Target, the cyclin-dependent kinases regulatory subunit from Blastocystis: MEDIVERYGERFTDEDYEYRQVTIRKEYAKRIPRGKLLSEPEWRELGIHMSHGWEHYCEYRPQSNVLLFRRPIGTDGRTGHVDPELAAQMKKKFRMEYGLE

Starting antibody Fv: VH: QVQLVQSGAEVKKPGASVKVSCKASGYTLELYPTSWVRQAPGQGIEWMGWIFPMLDDTNYAQKVQGRVTMTTDRSTSTAYMDLRSLRSDDTAVYYCARGMQGFFLPGGDYGNMGVWGQGTTVTVSS VL: DVVMTQSPLSLPVTLGQPASISCRSSQSLDNDYYGNNLNWFQQRPGQSPRRLIYKISTRASGVPDRFSGSGSGTDFTLKISRVEAEDVGFYYCMQGLDFKFTFGGGTKVEIK

Predicted starting complex, target first:
Amino acid sequence: MEDIVERYGERFTDEDYEYRQVTIRKEYAKRIPRGKLLSEPEWRELGIHMSHGWEHYCEYRPQSNVLLFRRPIGTDGRTGHVDPELAAQMKKKFRMEYGLE
Amino acid sequence: QVQLVQSGAEVKKPGASVKVSCKASGYTLELYPTSWVRQAPGQGIEWMGWIFPMLDDTNYAQKVQGRVTMTTDRSTSTAYMDLRSLRSDDTAVYYCARGMQGFFLPGGDYGNMGVWGQGTTVTVSS
Amino acid sequence: DVVMTQSPLSLPVTLGQPASISCRSSQSLDNDYYGNNLNWFQQRPGQSPRRLIYKISTRASGVPDRFSGSGSGTDFTLKISRVEAEDVGFYYCMQGLDFKFTFGGGTKVEIK
């Protein structure tokens, strides 16, 4: 069985989203369609395995084997739905950390 | 407000190193590439490189390759440019800027060099 | 590396008159997948550079509409339709075709 993922990246947040990258091994990079964002079924079929709610939201042009993902702050990874209380907590934490309120 | 604030002026001798800091506020530093450029007295602008911490990705201009290291410190939201083996022709104002056009699709490349630090004067003299 | 050549090097202009700055690249910029990666910056005396135009012709936020950009391939132009006193300074084009930036040598705009 092939493992096409080289690396699952660390998570980062801003006020609205949680972000991560996934790096595909270079020998498999041609399996990633260019000029197209993958739906969840499509990137799962490609061989990327993550919790729910992640969106392939942009292409990283300097490295074609990198996919960038985000999901709304407060997303429950089991269901893919936003938990309003968790979202509010994480927003408050971000604002305090960056001196915004 | 999104802003970049750089460290103060430095005077160095040939052969020394300098480390210029660039503190980001109002945004998550790691989510954007940070570019470094410099401008020698009375001359044009020269690109030195960029760092994108989210991907551990860097790219350095050939002229400074081997002498420069760009890093970030997540805990302080600060980017750094370390230039070693200084020469008199490294005398310049050094700037950091957020973003790079053409890195991300779709939706374009918003934020590319639209926010600049105030500049850091580095003088290298014997 | 892609070489960017600007002309003129010095551009004395009468207030209220148009100004035009040319930028030429050593290779075509049309191959930029997302759009042409050609930018214009203004640097007023004693200040950091300020972005004016990106993607050849898109004005950055807060840039007056008297500034416009055009061009394709290897030839690009920045125009100021009516020069004002605050437009004095240096103007630079910049490309990032291979995610390595290069700047033109600059054009000094001054009031005669």

Binder residues carry the prefix H: (heavy chain) or L: (light chain), target residues carry none, and numbering is sequential along each chain. The site spans a face of β-strands and the adjoining loops. In the starting design, CDR-H1 and framework H:Arg74 meet the loop around Phe12, CDR-H2 covers Gln21, Tyr60, Val66 and Leu68, and CDR-H3 and the light chain approach Cys58, Arg61 and Pro62. All structures and outcomes here reflect a computational model's reading of the interface, not laboratory measurement.

Trial 1 introduces L:Asn31Asp in CDR-L1, where the asparagine has no stable contact with the target. Predicted affinity is essentially unchanged, and the starting design remains the current lead. The aspartate finds no partner either, and nearby L:Tyr33 loses its hydrogen bond to the Gly35 backbone at no evident cost.

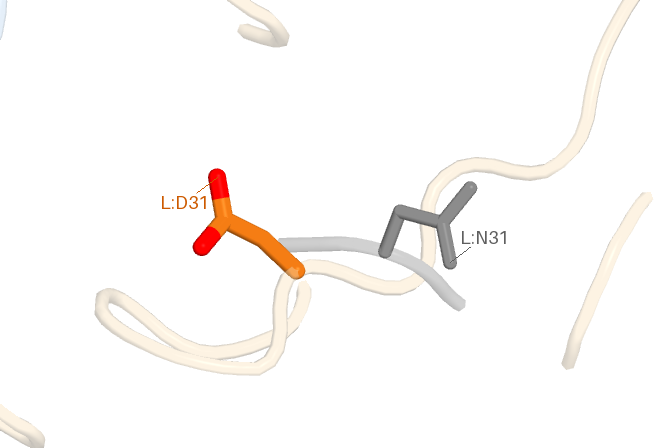
L:Asn31Asp is shown with the old binder overlaid on the new pose, the old side chain gray and the new one orange; target residues, blue in close-ups, are too distant to appear. Dashes in these pictures mark polar contacts in a single prediction; the description keeps to bonds found in a majority of the models.

Trial 2 makes H:Phe104Ile, replacing a CDR-H3 ring that rests against Cys58. The mutation is predicted to be tolerated, without gain, and is not kept. Isoleucine only grazes Cys58 and Glu59, which suggests that the ring's packing contributes little in this pose.

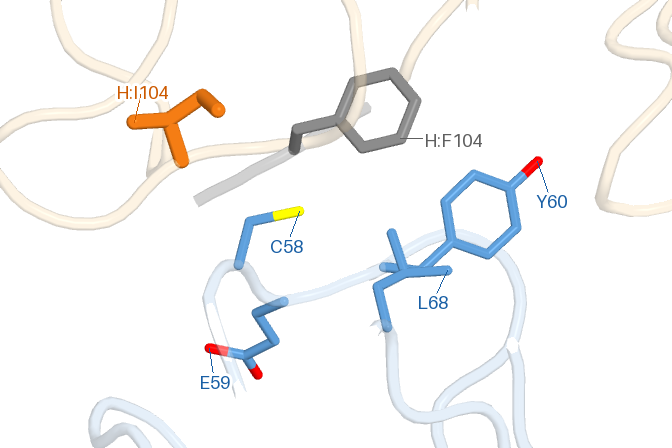
H:Phe104Ile is shown with Cys58, Glu59, Tyr60 and Leu68.

In trial 3, H:Asp57Leu replaces a CDR-H2 carboxylate that hydrogen-bonds to Tyr60 and Gln63. Predicted affinity falls, so the aspartate stays. Leucine lies against Tyr60 and Val66, but the pose shifts and other contacts disappear, including that of H:Phe52 with Tyr60. The aspartate's directional bonds probably position the loop in a way that a nonpolar side chain cannot.

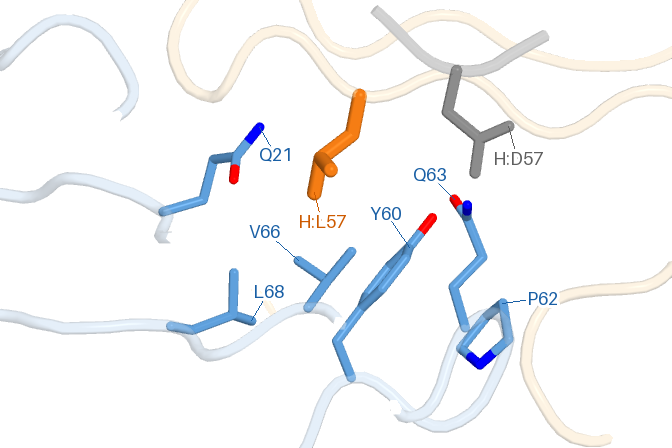
H:Asp57Leu is shown among target residues including Tyr60, Gln63 and Val66.

Trial 4 tests L:Tyr33Leu in CDR-L1, where the tyrosine bonds to the Gly35 backbone and leans on Arg61. The variant is a better predicted binder and becomes the current lead. Leucine merely brushes Arg34, but neighboring L:Tyr34 gains hydrogen bonds to Glu59 and the Gly35 backbone, while H:Phe104 leaves Cys58. The benefit may therefore be indirect, with a smaller residue letting its neighbor settle against the target.

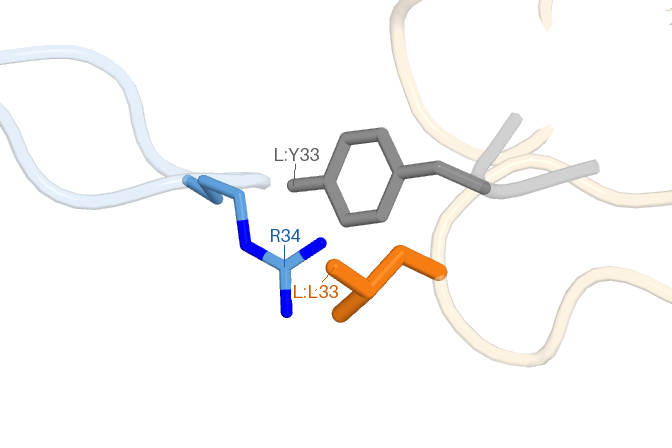
L:Tyr33Leu is shown beside Arg34, with the old binder overlaid on the new pose.

Trial 5 makes H:Leu55Trp at a CDR-H2 position in contact with Gln21, Tyr60 and Leu68. It scores far below the current lead and is dropped. The variant cannot be placed reliably on the target, so its contacts are unknown. One plausible explanation is that an indole is too large for the space against the strands.

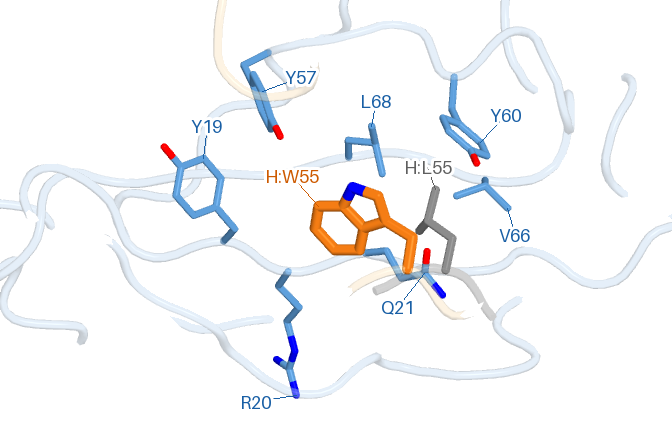
H:Leu55Trp is shown with target residues including Gln21, Tyr60, Val66 and Leu68.

Trial 6 combines H:Gln101Val, H:Phe103Gly and H:Tyr110Phe in CDR-H3 with the reversion L:Leu33Tyr. Beforehand, H:Gln101 contacts Tyr19, H:Phe103 skims Cys58 and Glu59, H:Tyr110 has no lasting partner, and L:Leu33 brushes Arg34. The set is predicted to boost binding, and all four mutations are carried forward.

H:Val101 now sits against Cys58, which H:Gly103 touches lightly, and H:Phe110 meets Tyr60 and Pro62. The restored L:Tyr33 lies on Arg34 and Gly35, and H:Phe104 also reaches Gly35. Glycine's flexibility and the loss of polar groups may let CDR-H3 fit this fairly nonpolar patch more closely, although no single mutation can be credited.

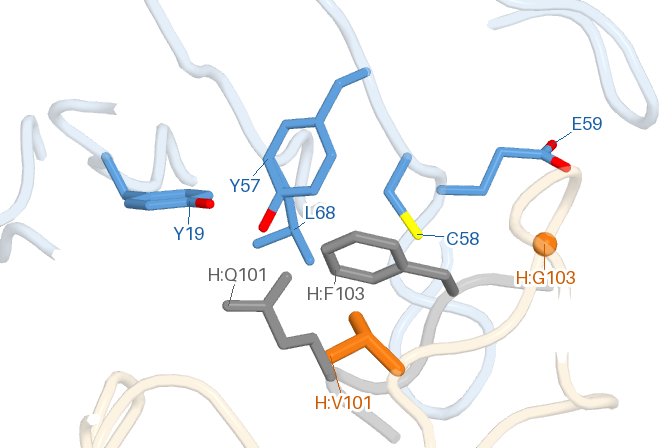
H:Gln101Val and H:Phe103Gly are shown with Tyr19, Tyr57, Cys58, Glu59 and Leu68.

Trial 7 pairs H:Phe104His with L:Tyr34Gln. The phenylalanine covers Gly35, Lys36 and Leu37, while the tyrosine bonds to Gly35 and Glu59 and contacts Arg61. The pair scores level with the current lead and is not adopted. Histidine retains Gly35 and Leu37, and glutamine scarcely reaches Arg61. A new hydrogen bond from the L:Tyr33 backbone to Arg61 may offset the losses.

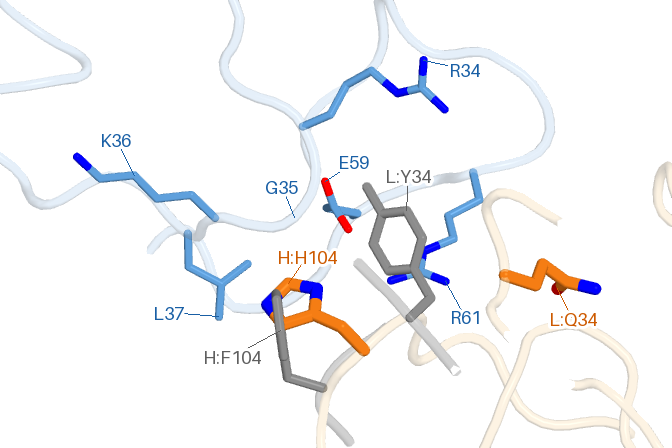
H:Phe104His and L:Tyr34Gln are shown with Arg34 through Leu37, Glu59 and Arg61.

Trial 8 brings together H:Leu55Val, H:Pro106Arg, L:Thr58Asn and L:Phe99Gly. The leucine contacts Gln21, Tyr60 and Val66, and the CDR-L3 phenylalanine covers Arg61 and Pro62; the CDR-H3 proline and CDR-L2 threonine have no regular partners. The result is a poorer predicted binder and is set aside. Valine preserves the leucine's contacts and L:Asn58 stays unengaged, but L:Gly99 loses the ring's packing and H:Arg106 lands near Arg61. Lost packing and repulsion between the arginines are both plausible causes.

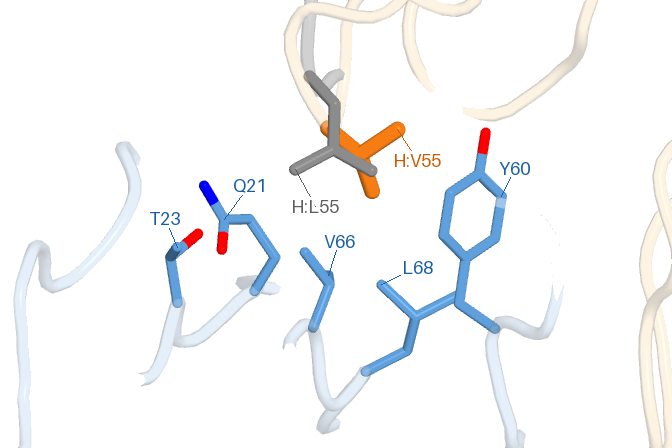
H:Leu55Val is shown with Gln21, Thr23, Tyr60, Val66 and Leu68.

In trial 9, H:Leu55Phe alters the same contact with Gln21, Tyr60 and Val66, and L:Tyr34Phe replaces the tyrosine bonded to Gly35 and Glu59. Predicted affinity falls sharply, and neither is kept. H:Phe55 adds Leu68, whereas L:Phe34, lacking a hydroxyl, only grazes Arg61. CDR-H3 also loses contacts with Cys58, Lys36 and Leu37. Because trial 7 gives up the tyrosine without penalty, bulk at H:55 is the likelier cause, though the two effects are not separated.

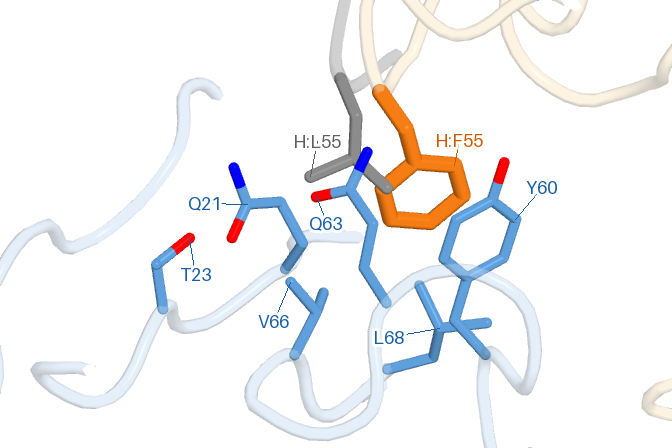
H:Leu55Phe is shown among target residues including Gln21, Tyr60, Val66 and Leu68.

Trial 10 applies H:Pro33Ile in CDR-H1 with H:Val101Asn, H:Gly103Phe and H:Phe104Gly. The proline has no consistent contact, the valine and, faintly, the glycine touch Cys58, and the phenylalanine spans Gly35 to Leu37. The combination is predicted to be severely damaging and is discarded. H:Phe103 gains a backbone hydrogen bond to Tyr57 and meets Tyr60 and Leu68, but H:Ile33 and H:Asn101 are unengaged and H:Gly104 only skims Tyr57 and Cys58. Losing nonpolar contacts and moving the flexible glycine may together outweigh the new interactions.

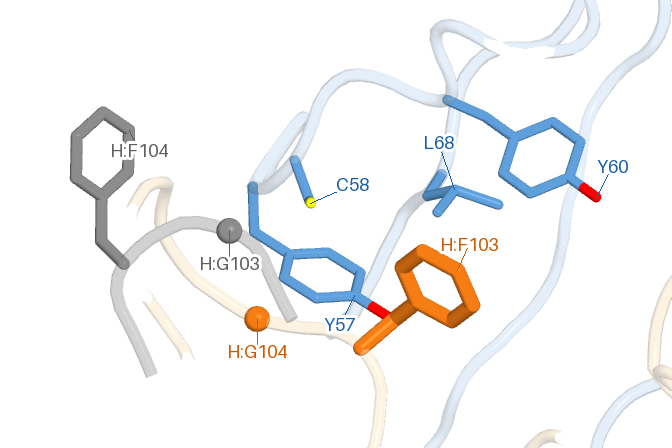
H:Phe104Gly and H:Gly103Phe are shown with Tyr57, Cys58, Tyr60 and Leu68, with the old binder overlaid on the new pose.

Trial 11 couples H:Leu55Val with H:Asp56Gly in CDR-H2. The leucine rests on Gln21, Tyr60 and Val66, while the aspartate has no stable partner. Predicted affinity rises, and this variant becomes the current lead. Valine keeps those contacts and its backbone bonds to Arg7, while H:Met54 trades Gln21 for Arg20 and Leu68. A compact side chain beside a flexible glycine may seat the loop more closely. Valine also appears in the unfavorable set of trial 8, and neither mutation is tested alone, so the gain belongs to the pair.

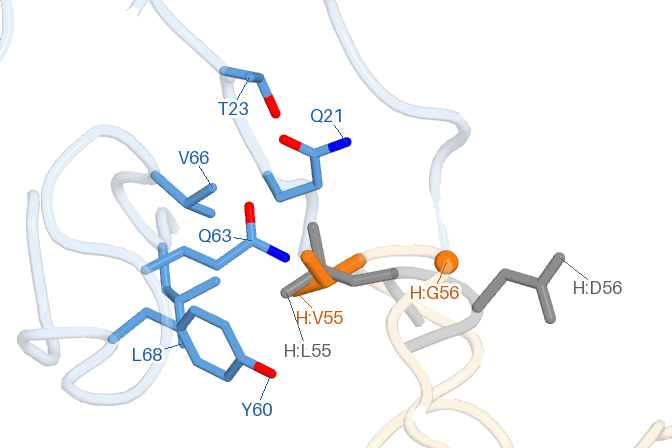
H:Leu55Val and H:Asp56Gly are shown with target residues including Gln21, Tyr60, Gln63 and Val66.

Trial 12 introduces H:Gly108Glu at a CDR-H3 position in faint contact with Arg61. Predicted binding holds steady, and glycine is retained. The new residue bonds to Arg61 through its backbone, and L:Tyr34 loses its packing against Glu59. No salt bridge appears, which may explain why the complementary charge brings no benefit.

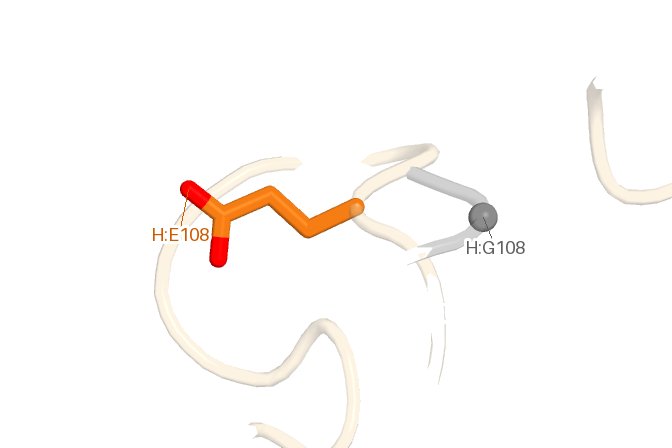
H:Gly108Glu is shown with the old binder overlaid on the new pose and no target residue near enough to draw.

Trial 13 makes L:Tyr34Asp, removing a side chain that bonds to Glu59 and lies against Glu59 and Arg61. The mutation is predicted to be tolerated, but is not carried forward. Aspartate has only glancing contact with Arg34 and Arg61. L:Tyr33 now meets Glu59 and bonds to Arg61 through its backbone, apparently standing in for its neighbor.

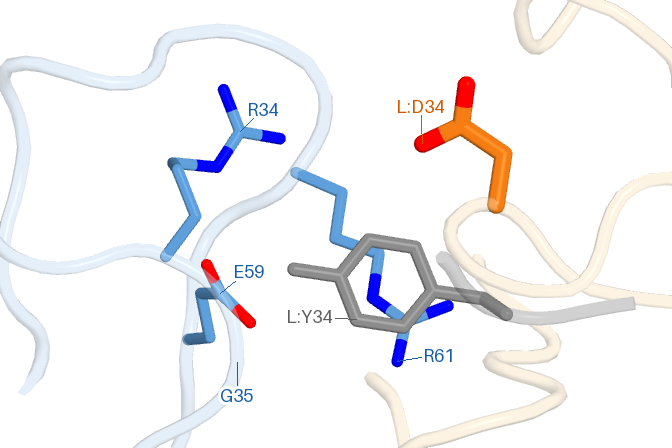
L:Tyr34Asp is shown with Arg34, Gly35, Glu59 and Arg61.

In trial 14, H:Gly108Ser and L:Tyr34Leu replace the glycine near Arg61 and the tyrosine on Glu59 and Arg61. The variant scores about the same as the current lead, which stays in place. Serine remains marginal, leucine lies along Arg61, and L:Tyr33 again picks up Glu59 and Arg61. CDR-L1 seems to have several comparable ways of meeting this charged edge.

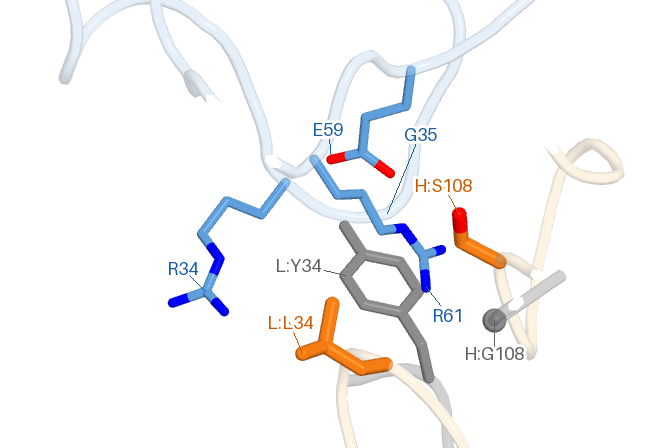
L:Tyr34Leu and H:Gly108Ser are shown with Arg34, Gly35, Glu59 and Arg61.

Trial 15 combines H:Leu31Met, H:Gly102Lys, H:Gly108Asp and L:Asn31Thr. The CDR-H1 leucine sits among Phe12, Asp14 and Tyr19; H:Gly102 grazes Cys58, and the other two graze Arg61. The set is predicted to diminish binding greatly and is rejected. Methionine keeps the leucine's partners and adds Thr13, the new charged residues hardly engage, L:Thr31 has no partner, and H:Met54 loses Leu68. These modest changes do not explain so large a fall, although replacing two glycines could strain CDR-H3.

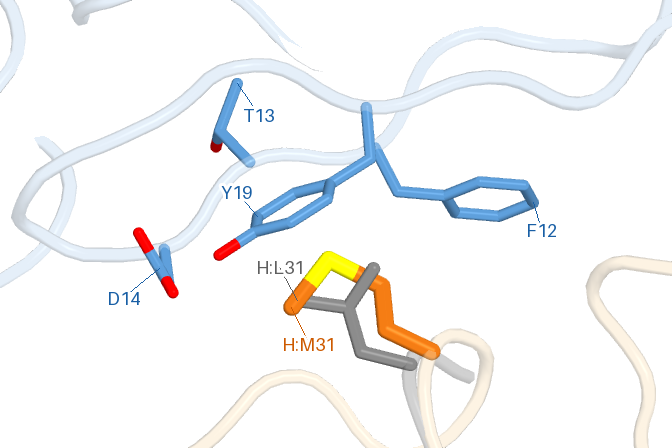
H:Leu31Met is shown with Phe12, Thr13, Asp14 and Tyr19.

Trial 16 applies H:Tyr27Trp, H:Met54Val, H:Phe110Val and L:Tyr34Lys. H:Tyr27 brushes Tyr98, the methionine reaches Phe12, Arg20 and Leu68, the phenylalanine covers Tyr60 and Pro62, and L:Tyr34 engages Glu59 and Arg61. This is a much poorer predicted binder and is not retained. The pose shifts: H:Trp27 still only brushes Tyr98, H:Val54 keeps just Phe12, and H:Val110 and L:Lys34 disengage. Valine is probably too short to replace either large nonpolar side chain, though the other mutations may contribute.

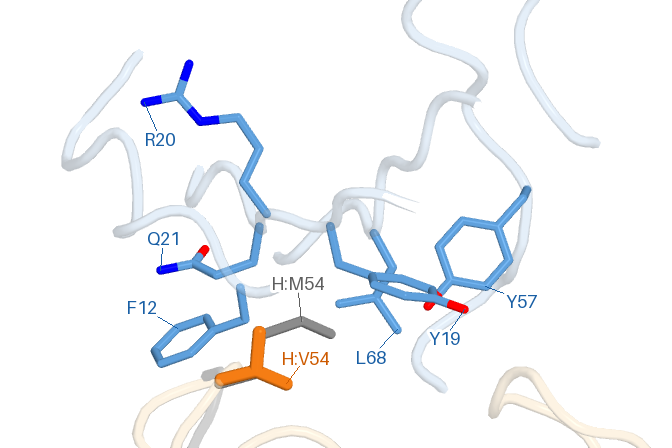
H:Met54Val is shown among target residues including Phe12, Tyr19, Arg20 and Leu68.

Trial 17 pairs H:Gly26Arg with H:Met54Phe. The CDR-H1 glycine lightly touches Tyr98 and Leu100, and the methionine spans Phe12, Arg20 and Leu68. Predicted affinity shows no clear change, and the current lead stands. Arginine rests on Leu100, and phenylalanine adds Tyr19 and Gln21 to the methionine's partners. Packing lost between H:Leu31 and Asp14, and between H:Asp57 and Gln63, may cancel these gains.

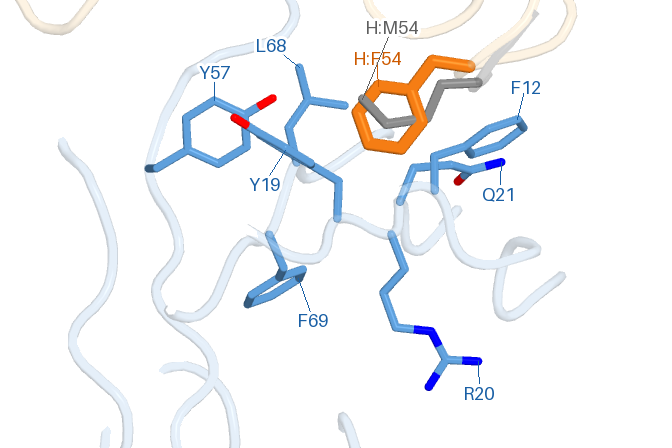
H:Met54Phe is shown with target residues including Phe12, Tyr19, Arg20, Gln21 and Leu68.

Trial 18 tests H:Tyr27Glu in CDR-H1, where the tyrosine has only slight contact with Tyr98. The variant scores below the current lead and is dropped. Glutamate touches Tyr98 just as lightly, while H:Val55 loses Gln21. The local contacts offer no explanation; the ring may support the antibody's own loop, or a charge may be unwelcome here.

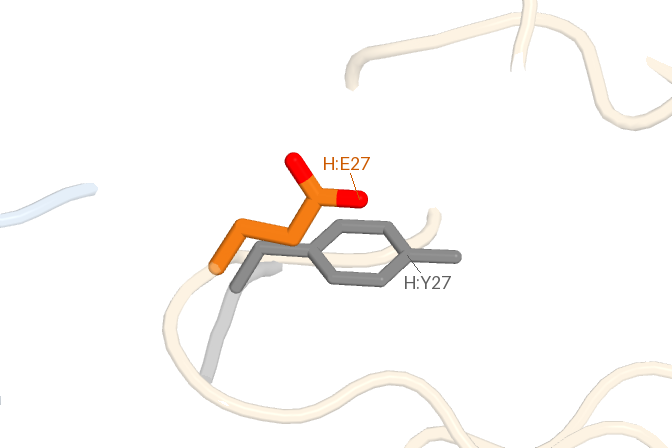
H:Tyr27Glu is shown with no target residue near enough to draw.

The best design overall is the one from trial 11: VH: QVQLVQSGAEVKKPGASVKVSCKASGYTLELYPTSWVRQAPGQGIEWMGWIFPMVGDTNYAQKVQGRVTMTTDRSTSTAYMDLRSLRSDDTAVYYCARGMVGGFLPGGDFGNMGVWGQGTTVTVSS VL: DVVMTQSPLSLPVTLGQPASISCRSSQSLDNDYYGNNLNWFQQRPGQSPRRLIYKISTRASGVPDRFSGSGSGTDFTLKISRVEAEDVGFYYCMQGLDFKFTFGGGTKVEIK

It is a far better predicted binder than the starting design, and its interface is modelled with confidence. It carries H:Leu55Val, H:Asp56Gly, H:Gln101Val, H:Phe103Gly and H:Tyr110Phe. The light chain is back to its starting sequence, because trial 6 reverses trial 4.

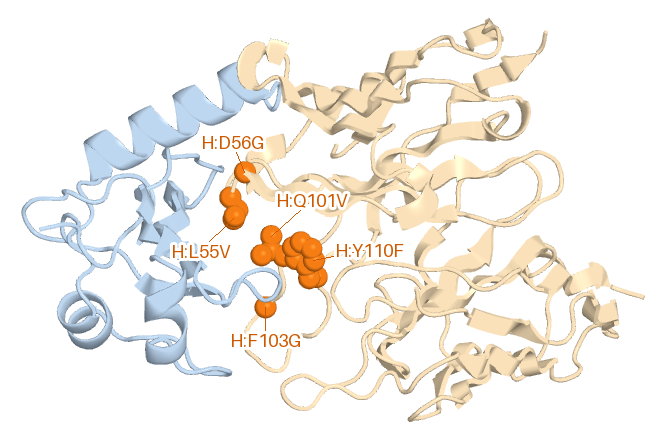
The whole final complex is shown with the target pale blue, the binder pale orange and side chains that differ from the start as orange spheres.

For this target, the predictions favor a closely fitted CDR-H2 over the strands and Tyr60. That means a long or aromatic nonpolar residue at H:54, a compact aliphatic one at H:55, best seen as valine beside H:Gly56, and H:Asp57 to hydrogen-bond with Tyr60 and Gln63. Aromatic rings from H:Trp50, H:Phe52, H:Phe110 and L:Phe99 surround the stretch from Tyr60 to Pro62. On the other flank, H:Glu30, H:Leu31 and H:Arg74 cover Phe12, H:Thr28 bonds to the Thr13 backbone, and H:Arg74 forms a salt bridge with Glu10, although none of these is tested alone.

The predictions also favor a largely nonpolar CDR-H3 with glycines at H:102 and H:103, on the evidence of combined mutations. L:34 and H:108 accept varied side chains, and acidic residues there gain nothing from nearby Arg61. The clearest things to avoid are a large ring at H:55, loss of the polar bonds at H:57 and glutamate at H:27. With less certainty, the predictions also disfavor shortening H:54, H:110 or L:99, or placing a positive charge beside Arg61.